Reshaping a nanobody against a MazG-like protein

Our target is an NTP pyrophosphohydrolase MazG-like domain-containing protein, possibly just one domain of it. The site spans helices and nearby loops, mixing aromatic and aliphatic side chains with acidic ones.

Target sequence: MNRDFSSDSMKHYQKRVDEWINKFEEGYWSPLAQFAALIEEIGELAKIINHYEKVKPLKLNEVKYENFAALEIEFGDILFSIICLANTFNIELGEAIEKTLSKFDKRDIDRWTLKK

Starting nanobody: QVQLVESGGGLAKPGGSLRLSCVATGTEYEFSAAGWYRQAPGKDRELVAEISISSLTNYADSVKGRFTISRDDAKNAVYLQMSDLKSEDTAVYYCNILIHEARGQPLRKDYYWGQGTRVTVSS

Folding the sequences together gives this model.
Amino acid sequence: MNRDFSSDSMKHYQKRVDEWINKFEEGYWSPLAQFAALIEEIGELAKIINHYEKVKPLKLNEVKYENFAALEIEFGDILFSIICLANTFNIELGEAIEKTLSKFDKRDIDRWTLKK
Amino acid sequence: QVQLVESGGGLAKPGGSLRLSCVATGTEYEFSAAGWYRQAPGKDRELVAEISISSLTNYADSVKGRFTISRDDAKNAVYLQMSDLKSEDTAVYYCNILIHEARGQPLRKDYYWGQGTRVTVSS
């Protein structure tokens, strides 16, 4: 199955998140507080994945969120948190990942290209 | 405060149909995701059907092809159309919704359960 990655750019989402945050008096939290929030969201994802991997019966008093909808929302929340951090440090995420990939391409090309 | 109004349960014969409804009130937010669960006597509560924020659906194997979940965002409602009912479908059915809230950077995910509506399928 082919995924369609052509619709919107990372810059667009960074701008939308920035506009959302700036509607509020507090704005962005401190970098350390934002990092703690990101770790919390990663922990929630870990819980969801751990549950699917272990296939445990529900306890009578235990409320479990164990469906695809929880996974989808958690990925969105992690990305939102990463974008907030990137915006705080004025990092363009699309450029950052493109530079990383370009570095891989140059290094891989040098490894396979014979010097004369 | 958020309130879930469940309806549409009752008595049906095998092969019959019922449509369950769950409407979320008391919130300014549309729900993000929703599901229907059921609990038969002496059994654990199990997922029957769910619908995601992107309207993707997932079904328990036992109801695939017979049940359809849908949502109406304008009414803040989720529905379960049950067709070709079997005695094994007898249970109390519970609506579950997720409201995803944000105020700036803080994020909240709040889960709400309905009180349950009984479905009985018997000859």

Every structure and outcome here is a computed prediction, plausible but untested by experiment. Each step alters the working design, meaning the best so far. Swapped residues always belong to the binder, and numbering runs sequentially along each chain, not by an antibody scheme.

1. In CDR2, Glu50 hydrogen-bonds to target Asn67 and the backbone of Phe68 and Ala69. In CDR3, the Gly104 backbone hydrogen-bonds to target Trp20. True or false: Glu50Ile with Gly104Phe makes a weaker binder. Result: True, predicted binding weakens, and no reliable bound arrangement emerges. Lost hydrogen bonding at 50 or crowding at 104 could be responsible.

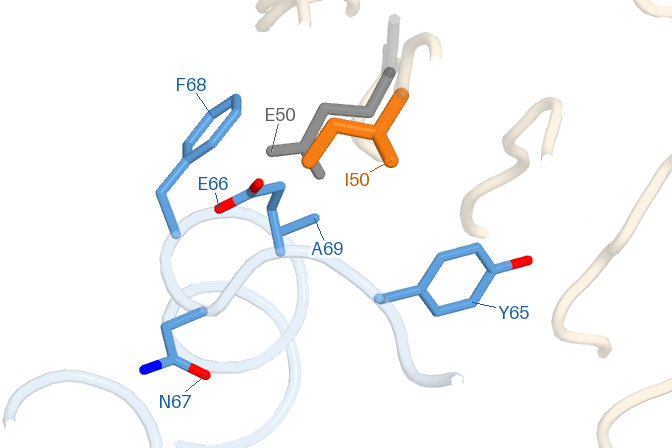
Glu50Ile near target Asn67, Phe68 and Ala69, with the old side chain gray, the new one orange and target residues blue. Each close-up shows one of several predicted models, with close polar atoms joined by dashes; the discussion ignores those that don't recur across predictions.

2. Glu50 also rests against target Asn67, while Ala102 in CDR3 touches target Trp20. Do Glu50Phe and Ala102Leu leave binding unchanged? Result: No, predicted binding goes down. The binder's placement is uncertain, so we can only suspect that the larger hydrophobic groups fit poorly or that glutamate's hydrogen bonds are missed.

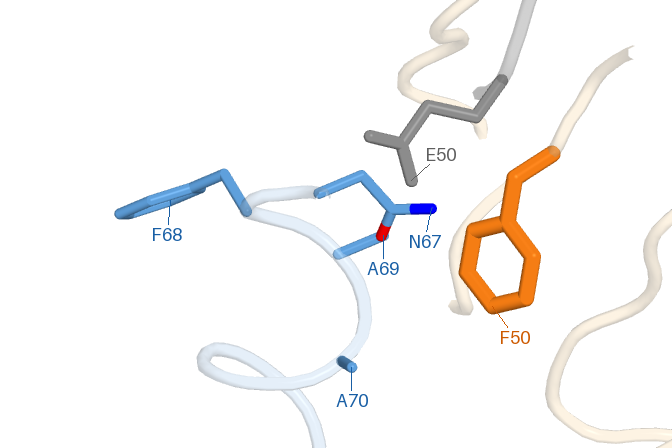
Glu50Phe beside target Asn67, Phe68, Ala69 and Ala70.

3. Along with Glu50 at target Asn67 to Ala69, consider two CDR3 leucines: Leu98 against target Ile73, and Leu107 against target Asp77 and Phe80. Tell me, do Glu50Asp, Leu98Gln and Leu107Thr hurt binding? Result: No, they are essentially neutral in the model, and we keep the starting design. Asp50 retains a hydrogen bond to the target Ala69 backbone, Gln98 only grazes the target, and Thr107 keeps leucine's partners while hydrogen-bonding to target Glu41 and Asp77. Binder Ala33, Tyr37 and Asn58 also find contacts, so gains may offset losses.

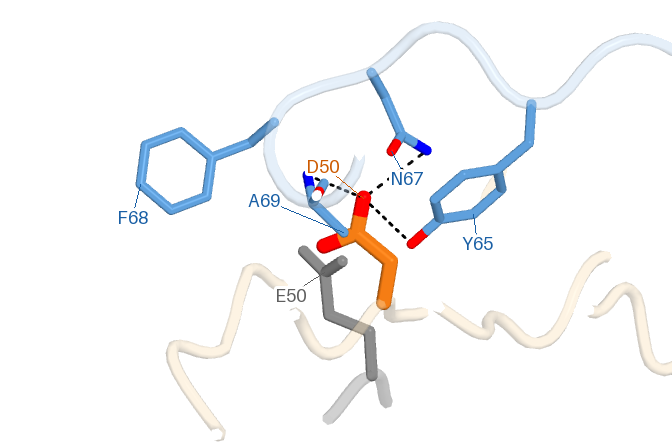
Glu50Asp with target Tyr65, Asn67, Phe68 and Ala69.

4. Ser52 in CDR2 touches target Ala69 and hydrogen-bonds to target Glu72. In CDR3, Lys109 forms salt bridges with target Glu41, Glu44, Glu74 and Asp77, and Tyr111 leans on target Tyr65. Do Ser52Tyr, Lys109Thr and Tyr111Leu give a better or a worse binder? Result: A far worse one by prediction, with no dependable complex. Removing a positive charge from an acidic cluster is a likely cause, though the swaps cannot be separated.

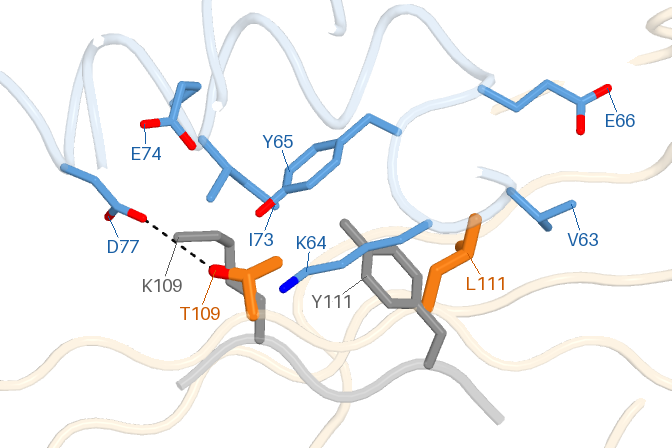
Lys109Thr and Tyr111Leu near target Tyr65, Glu74 and Asp77.

5. Take Ser52 again, at target Ala69 and Glu72, and Tyr111, at target Tyr65. Would a variant with Ser52Thr and Tyr111Val be preferred over the working design? Result: No, neither is predicted to bind better, so the working design stays. Thr52 keeps serine's contacts and adds target Phe68, while Val111 has no lasting partner. A small hydroxyl side chain seems to suit 52, and the ring at 111 looks dispensable.

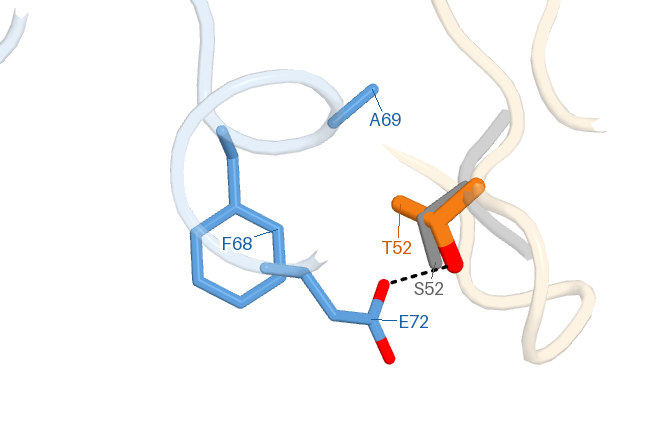
Ser52Thr beside target Phe68, Ala69 and Glu72.

6. Ile53 in CDR2 lies against target Glu72, and Gly104 makes its backbone bond to target Trp20. True or false: Ile53Phe with Gly104Leu weakens binding. Result: True, modelled binding becomes far weaker, and the binder cannot be placed with confidence. Glycine may allow a close approach or a backbone turn that leucine resists, although Phe53 could contribute.

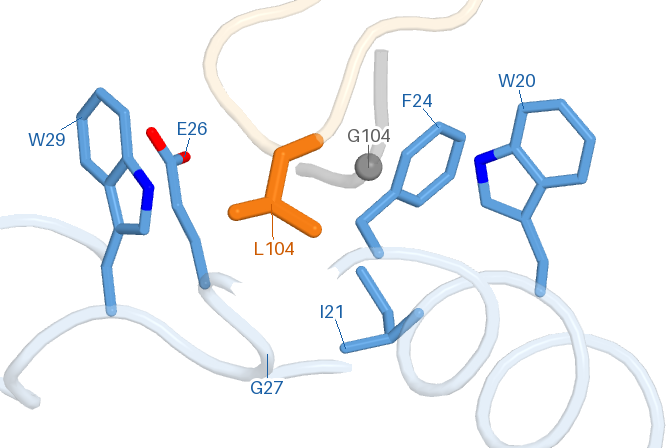
Gly104Leu among target Trp20, Ile21, Phe24 and Trp29.

7. Ser32 in CDR1 brushes target Ile73, Leu98 sits against that same residue, and Leu107 meets target Asp77 and Phe80. Do Ser32Gly, Leu98Phe and Leu107Met leave binding unchanged? Result: No, computed binding drops sharply. Without a trustworthy complex, contacts cannot explain the loss.

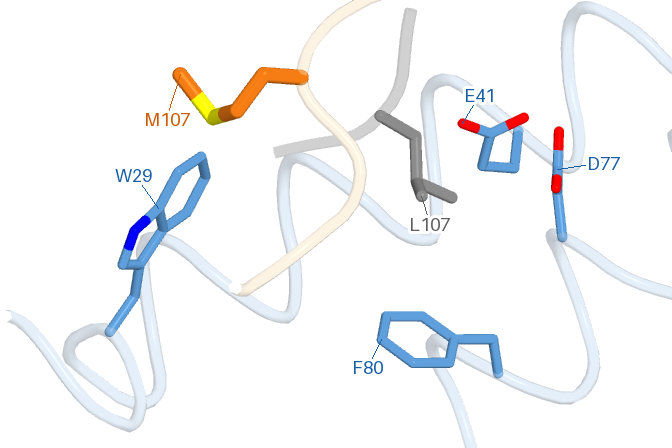
Leu107Met near target Trp29, Glu41, Asp77 and Phe80.

8. Ser54 in CDR2 hydrogen-bonds to target Glu72, Gly104 bonds to target Trp20, and Tyr111 touches target Tyr65. Would Ser54Asn, Gly104Ala and Tyr111Trp hurt binding? Result: Yes, predicted binding suffers badly, leaving no clear docking position. Perhaps even a methyl group is too much at 104, but the other swaps are suspects too.

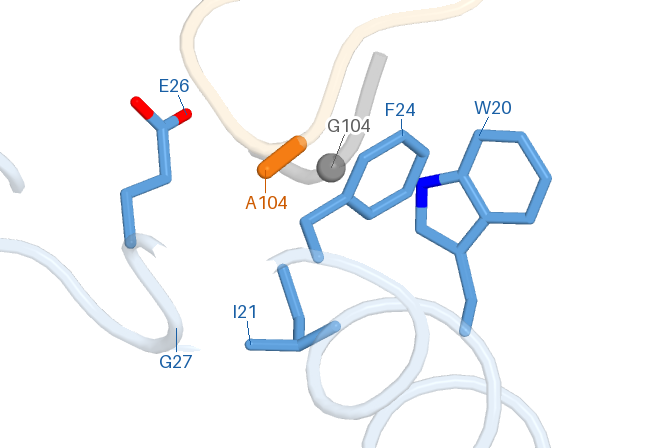
Gly104Ala beside target Trp20, Ile21 and Phe24.

9. Glu50 holds target Asn67 to Ala69 and Gly104 holds target Trp20, while Asn96 in CDR3 has no regular partner. How would you judge Glu50Asp, Asn96Tyr and Gly104Leu: better or worse? Result: Worse in the model, with the binding geometry unresolved. Since Asp50 is tolerated in step 3, suspicion falls on Tyr96 or, once more, the missing glycine.

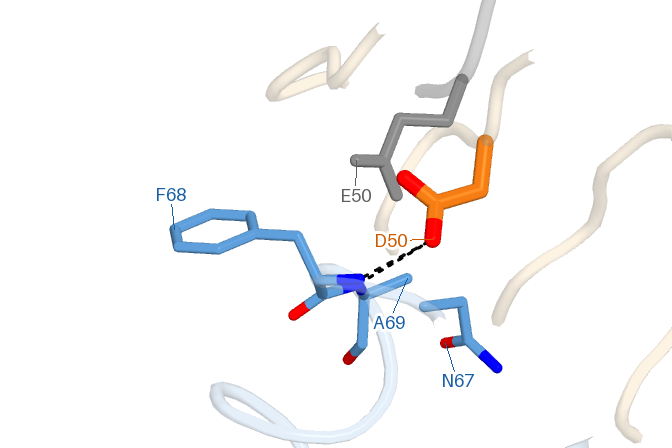
Glu50Asp next to target Asn67, Phe68 and Ala69.

10. Gly35 in CDR1 makes no consistent contact. In CDR3, Arg103 lies on target Phe24, and Gln105 nestles among target Ile21, Trp29, Gln34 and Cys84, hydrogen-bonding to target Gln34 and the Trp29 backbone. Would Gly35Trp, Arg103Glu and Gln105Met be preferred over the working design? Result: Yes, this variant is predicted to bind better and becomes the working design. Trp35 touches target Asn67 and Ala69, hydrogen-bonding to the former. Met105 gives up glutamine's hydrogen bonds but keeps its neighbours and adds target Tyr28, while Glu103 only skims target Trp20 and Phe24. Binder Ser52, Ile53 and His100 gain packing too. Filling space at 35 and matching a largely hydrophobic pocket at 105 plausibly help, though neither swap is tested alone.

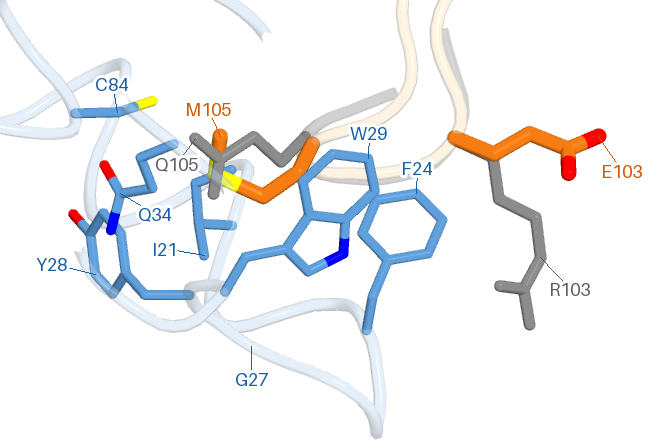
Gln105Met and Arg103Glu with target Ile21, Phe24, Tyr28, Trp29, Gln34 and Cys84.

11. His100 in CDR3 touches target Ile73 and Asp77 and hydrogen-bonds to the latter. Gly104 bonds to target Trp20, and Leu107 meets target Asp77 and Phe80. True or false: His100Asn, Gly104Asp and Leu107Phe weaken binding. Result: True, binding is expected to weaken. Phe107 additionally reaches target Ala37, Glu41 and Ser81, but Asn100 disengages, Asp104 loses the backbone bond, and binder Met105 loses target Ile21 and Tyr28. Wider contact at one position apparently cannot repay a loosened loop.

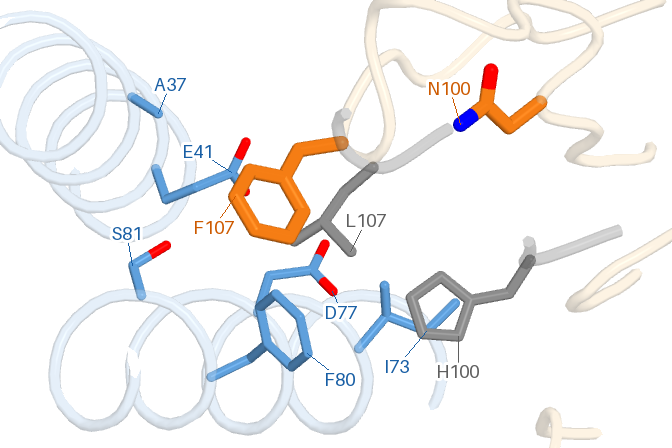
Leu107Phe and His100Asn near target Glu41, Ile73, Asp77 and Phe80.

12. Ile51 in CDR2 hardly reaches target Ala69, and Gly104 has its bond to target Trp20. Do Ile51Leu and Gly104Asp leave binding unchanged? Result: No, predicted binding falls steeply, and no convincing complex forms. The swap at 51 is chemically mild, which points again toward the glycine without proving it.

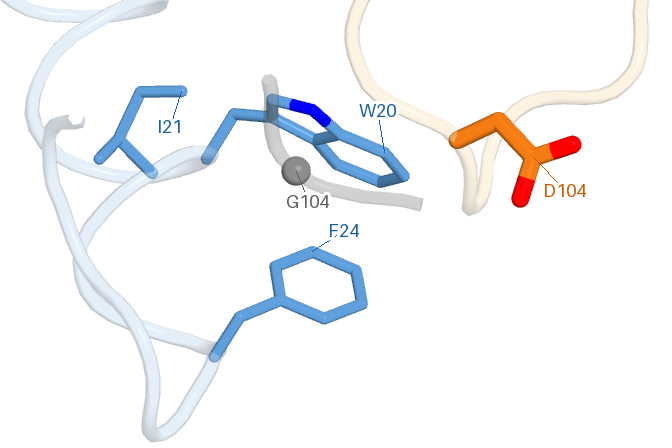
Gly104Asp, overlaid on the earlier design's pose, beside target Trp20, Ile21 and Phe24.

13. Ala33 in CDR1 just brushes target Ala69, while Glu50 touches target Asn67 and bonds to the Phe68 and Ala69 backbone. Tell me, do Ala33Ile and Glu50Ser hurt? Result: Yes, computed binding suffers. Ile33 settles against target Ala69 and Ile73, and Ser50 hydrogen-bonds to target Asn67, but the backbone bonds vanish. Binder Trp35 also loses target Ala69, and binder Ser52 loses target Phe68 and its bond to Glu72. Serine may be too short to secure this region.

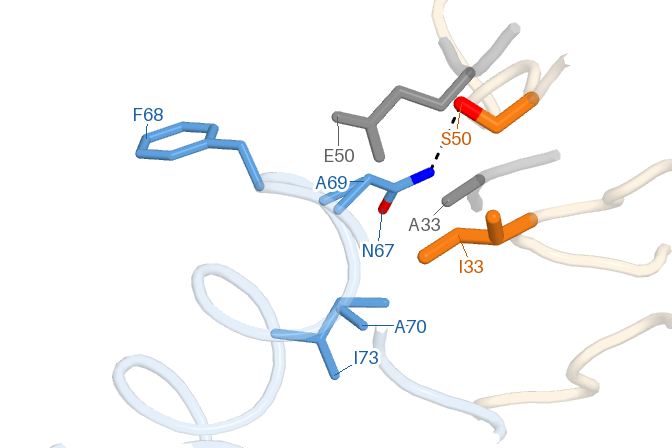
Glu50Ser and Ala33Ile with target Asn67, Phe68, Ala69 and Ile73.

14. Glu50 grips the target backbone at Phe68 and Ala69, Lys109 pairs with target Glu41, Glu74 and Asp77, and Tyr111 now only grazes target Ala70. Do Glu50Trp, Lys109Val and Tyr111Ile make a better or a worse binder? Result: A worse one, the model predicts. Trp50 touches target Phe68 and Ala69 without hydrogen bonds, Val109 scarcely reaches target Asp77, and Ile111 finds no stable partner. Binder Gly104 also loses its bond to target Trp20. Hydrophobic contact seems a poor substitute for these polar links.

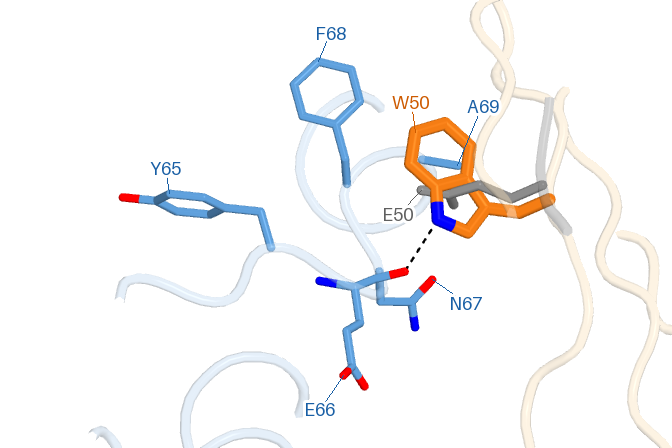
Glu50Trp beside target Tyr65 through Ala69.

15. Stay with Glu50 on the target backbone and Lys109 among the target's acids. Would Glu50Tyr with Lys109Tyr be preferred? Result: No, the working design is predicted to bind far better. The variant has no credible placement, but we can infer that tyrosine's bulky, neutral ring fails to replace one or both charged groups.

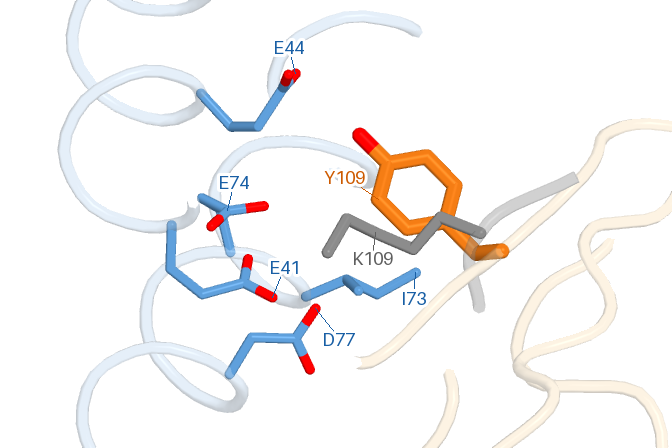
Lys109Tyr among target Glu41, Glu44, Glu74 and Asp77.

16. Glu103 lightly touches target Trp20 and Phe24, and Pro106 in CDR3 rests on target Trp29. True or false: Glu103Arg with Pro106Leu makes a weaker binder. Result: False, predicted binding strengthens, and both swaps enter the working design. The restored Arg103 lies on target Phe24 again, and Leu106 keeps the contact with target Trp29. Arginine probably suits an aromatic face in an acidic site better than glutamate does, and leucine may relax the loop, but their shares are unknown.

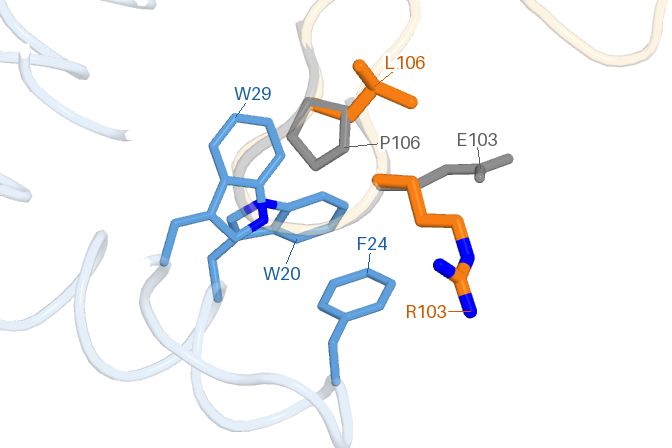
Glu103Arg and Pro106Leu with target Trp20, Phe24 and Trp29.

17. Ser54 hydrogen-bonds to target Glu72, and Leu98 sits against target Ile73. Do Ser54Met and Leu98Tyr leave binding unchanged? Result: No, modelled binding goes down. Tyr98 still meets target Ile73, but Met54 only brushes target Glu72, and binder Ile53 loses that partner. Removing serine's hydroxyl is a plausible cause.

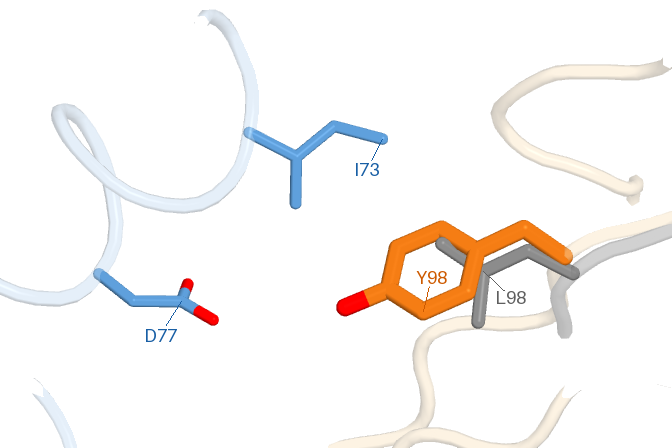
Leu98Tyr near target Ile73 and Asp77.

The best design overall comes from step 16 and differs from the start by Gly35Trp, Gln105Met and Pro106Leu. It is predicted to bind far better than the starting nanobody, with moderate confidence in its interface.

Final sequence: QVQLVESGGGLAKPGGSLRLSCVATGTEYEFSAAWWYRQAPGKDRELVAEISISSLTNYADSVKGRFTISRDDAKNAVYLQMSDLKSEDTAVYYCNILIHEARGMLLRKDYYWGQGTRVTVSS

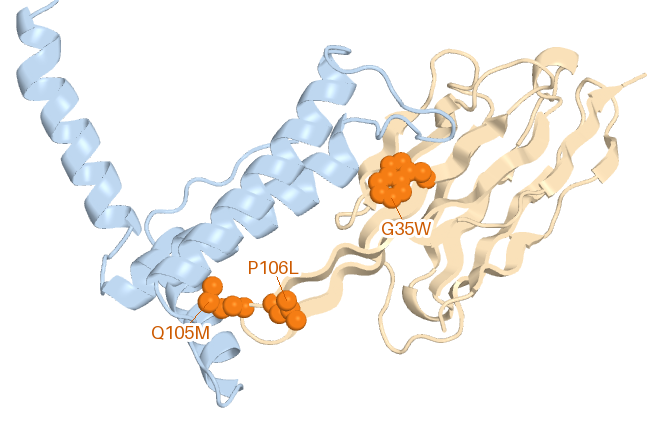
The whole final complex, with the target pale blue, the binder pale orange and side chains that differ from the start as orange spheres.

So what does this target want? In CDR3, the predictions favor hydrophobic Met105 and Leu106 around target Trp29, Arg103 on target Phe24, and glycine at 104 for the backbone bond to target Trp20. They favor a positive Lys109 in the target's acidic cluster and a hydrogen-bonding His100 at target Asp77, with leucines at 98 and 107 nearby, although polar replacements for those two are tolerated in one combination. Along target Glu66 to Ile73, they favor a large aromatic at binder position 35, an acid at 50 to accept backbone hydrogen bonds, and small hydroxyl side chains at 52 and 54 facing target Glu72.

They argue against any side chain at 104, losing the charge at 109, uncharged replacements at 50, and bulk at 52 or 54. Because every step combines swaps, each of these preferences remains an inference.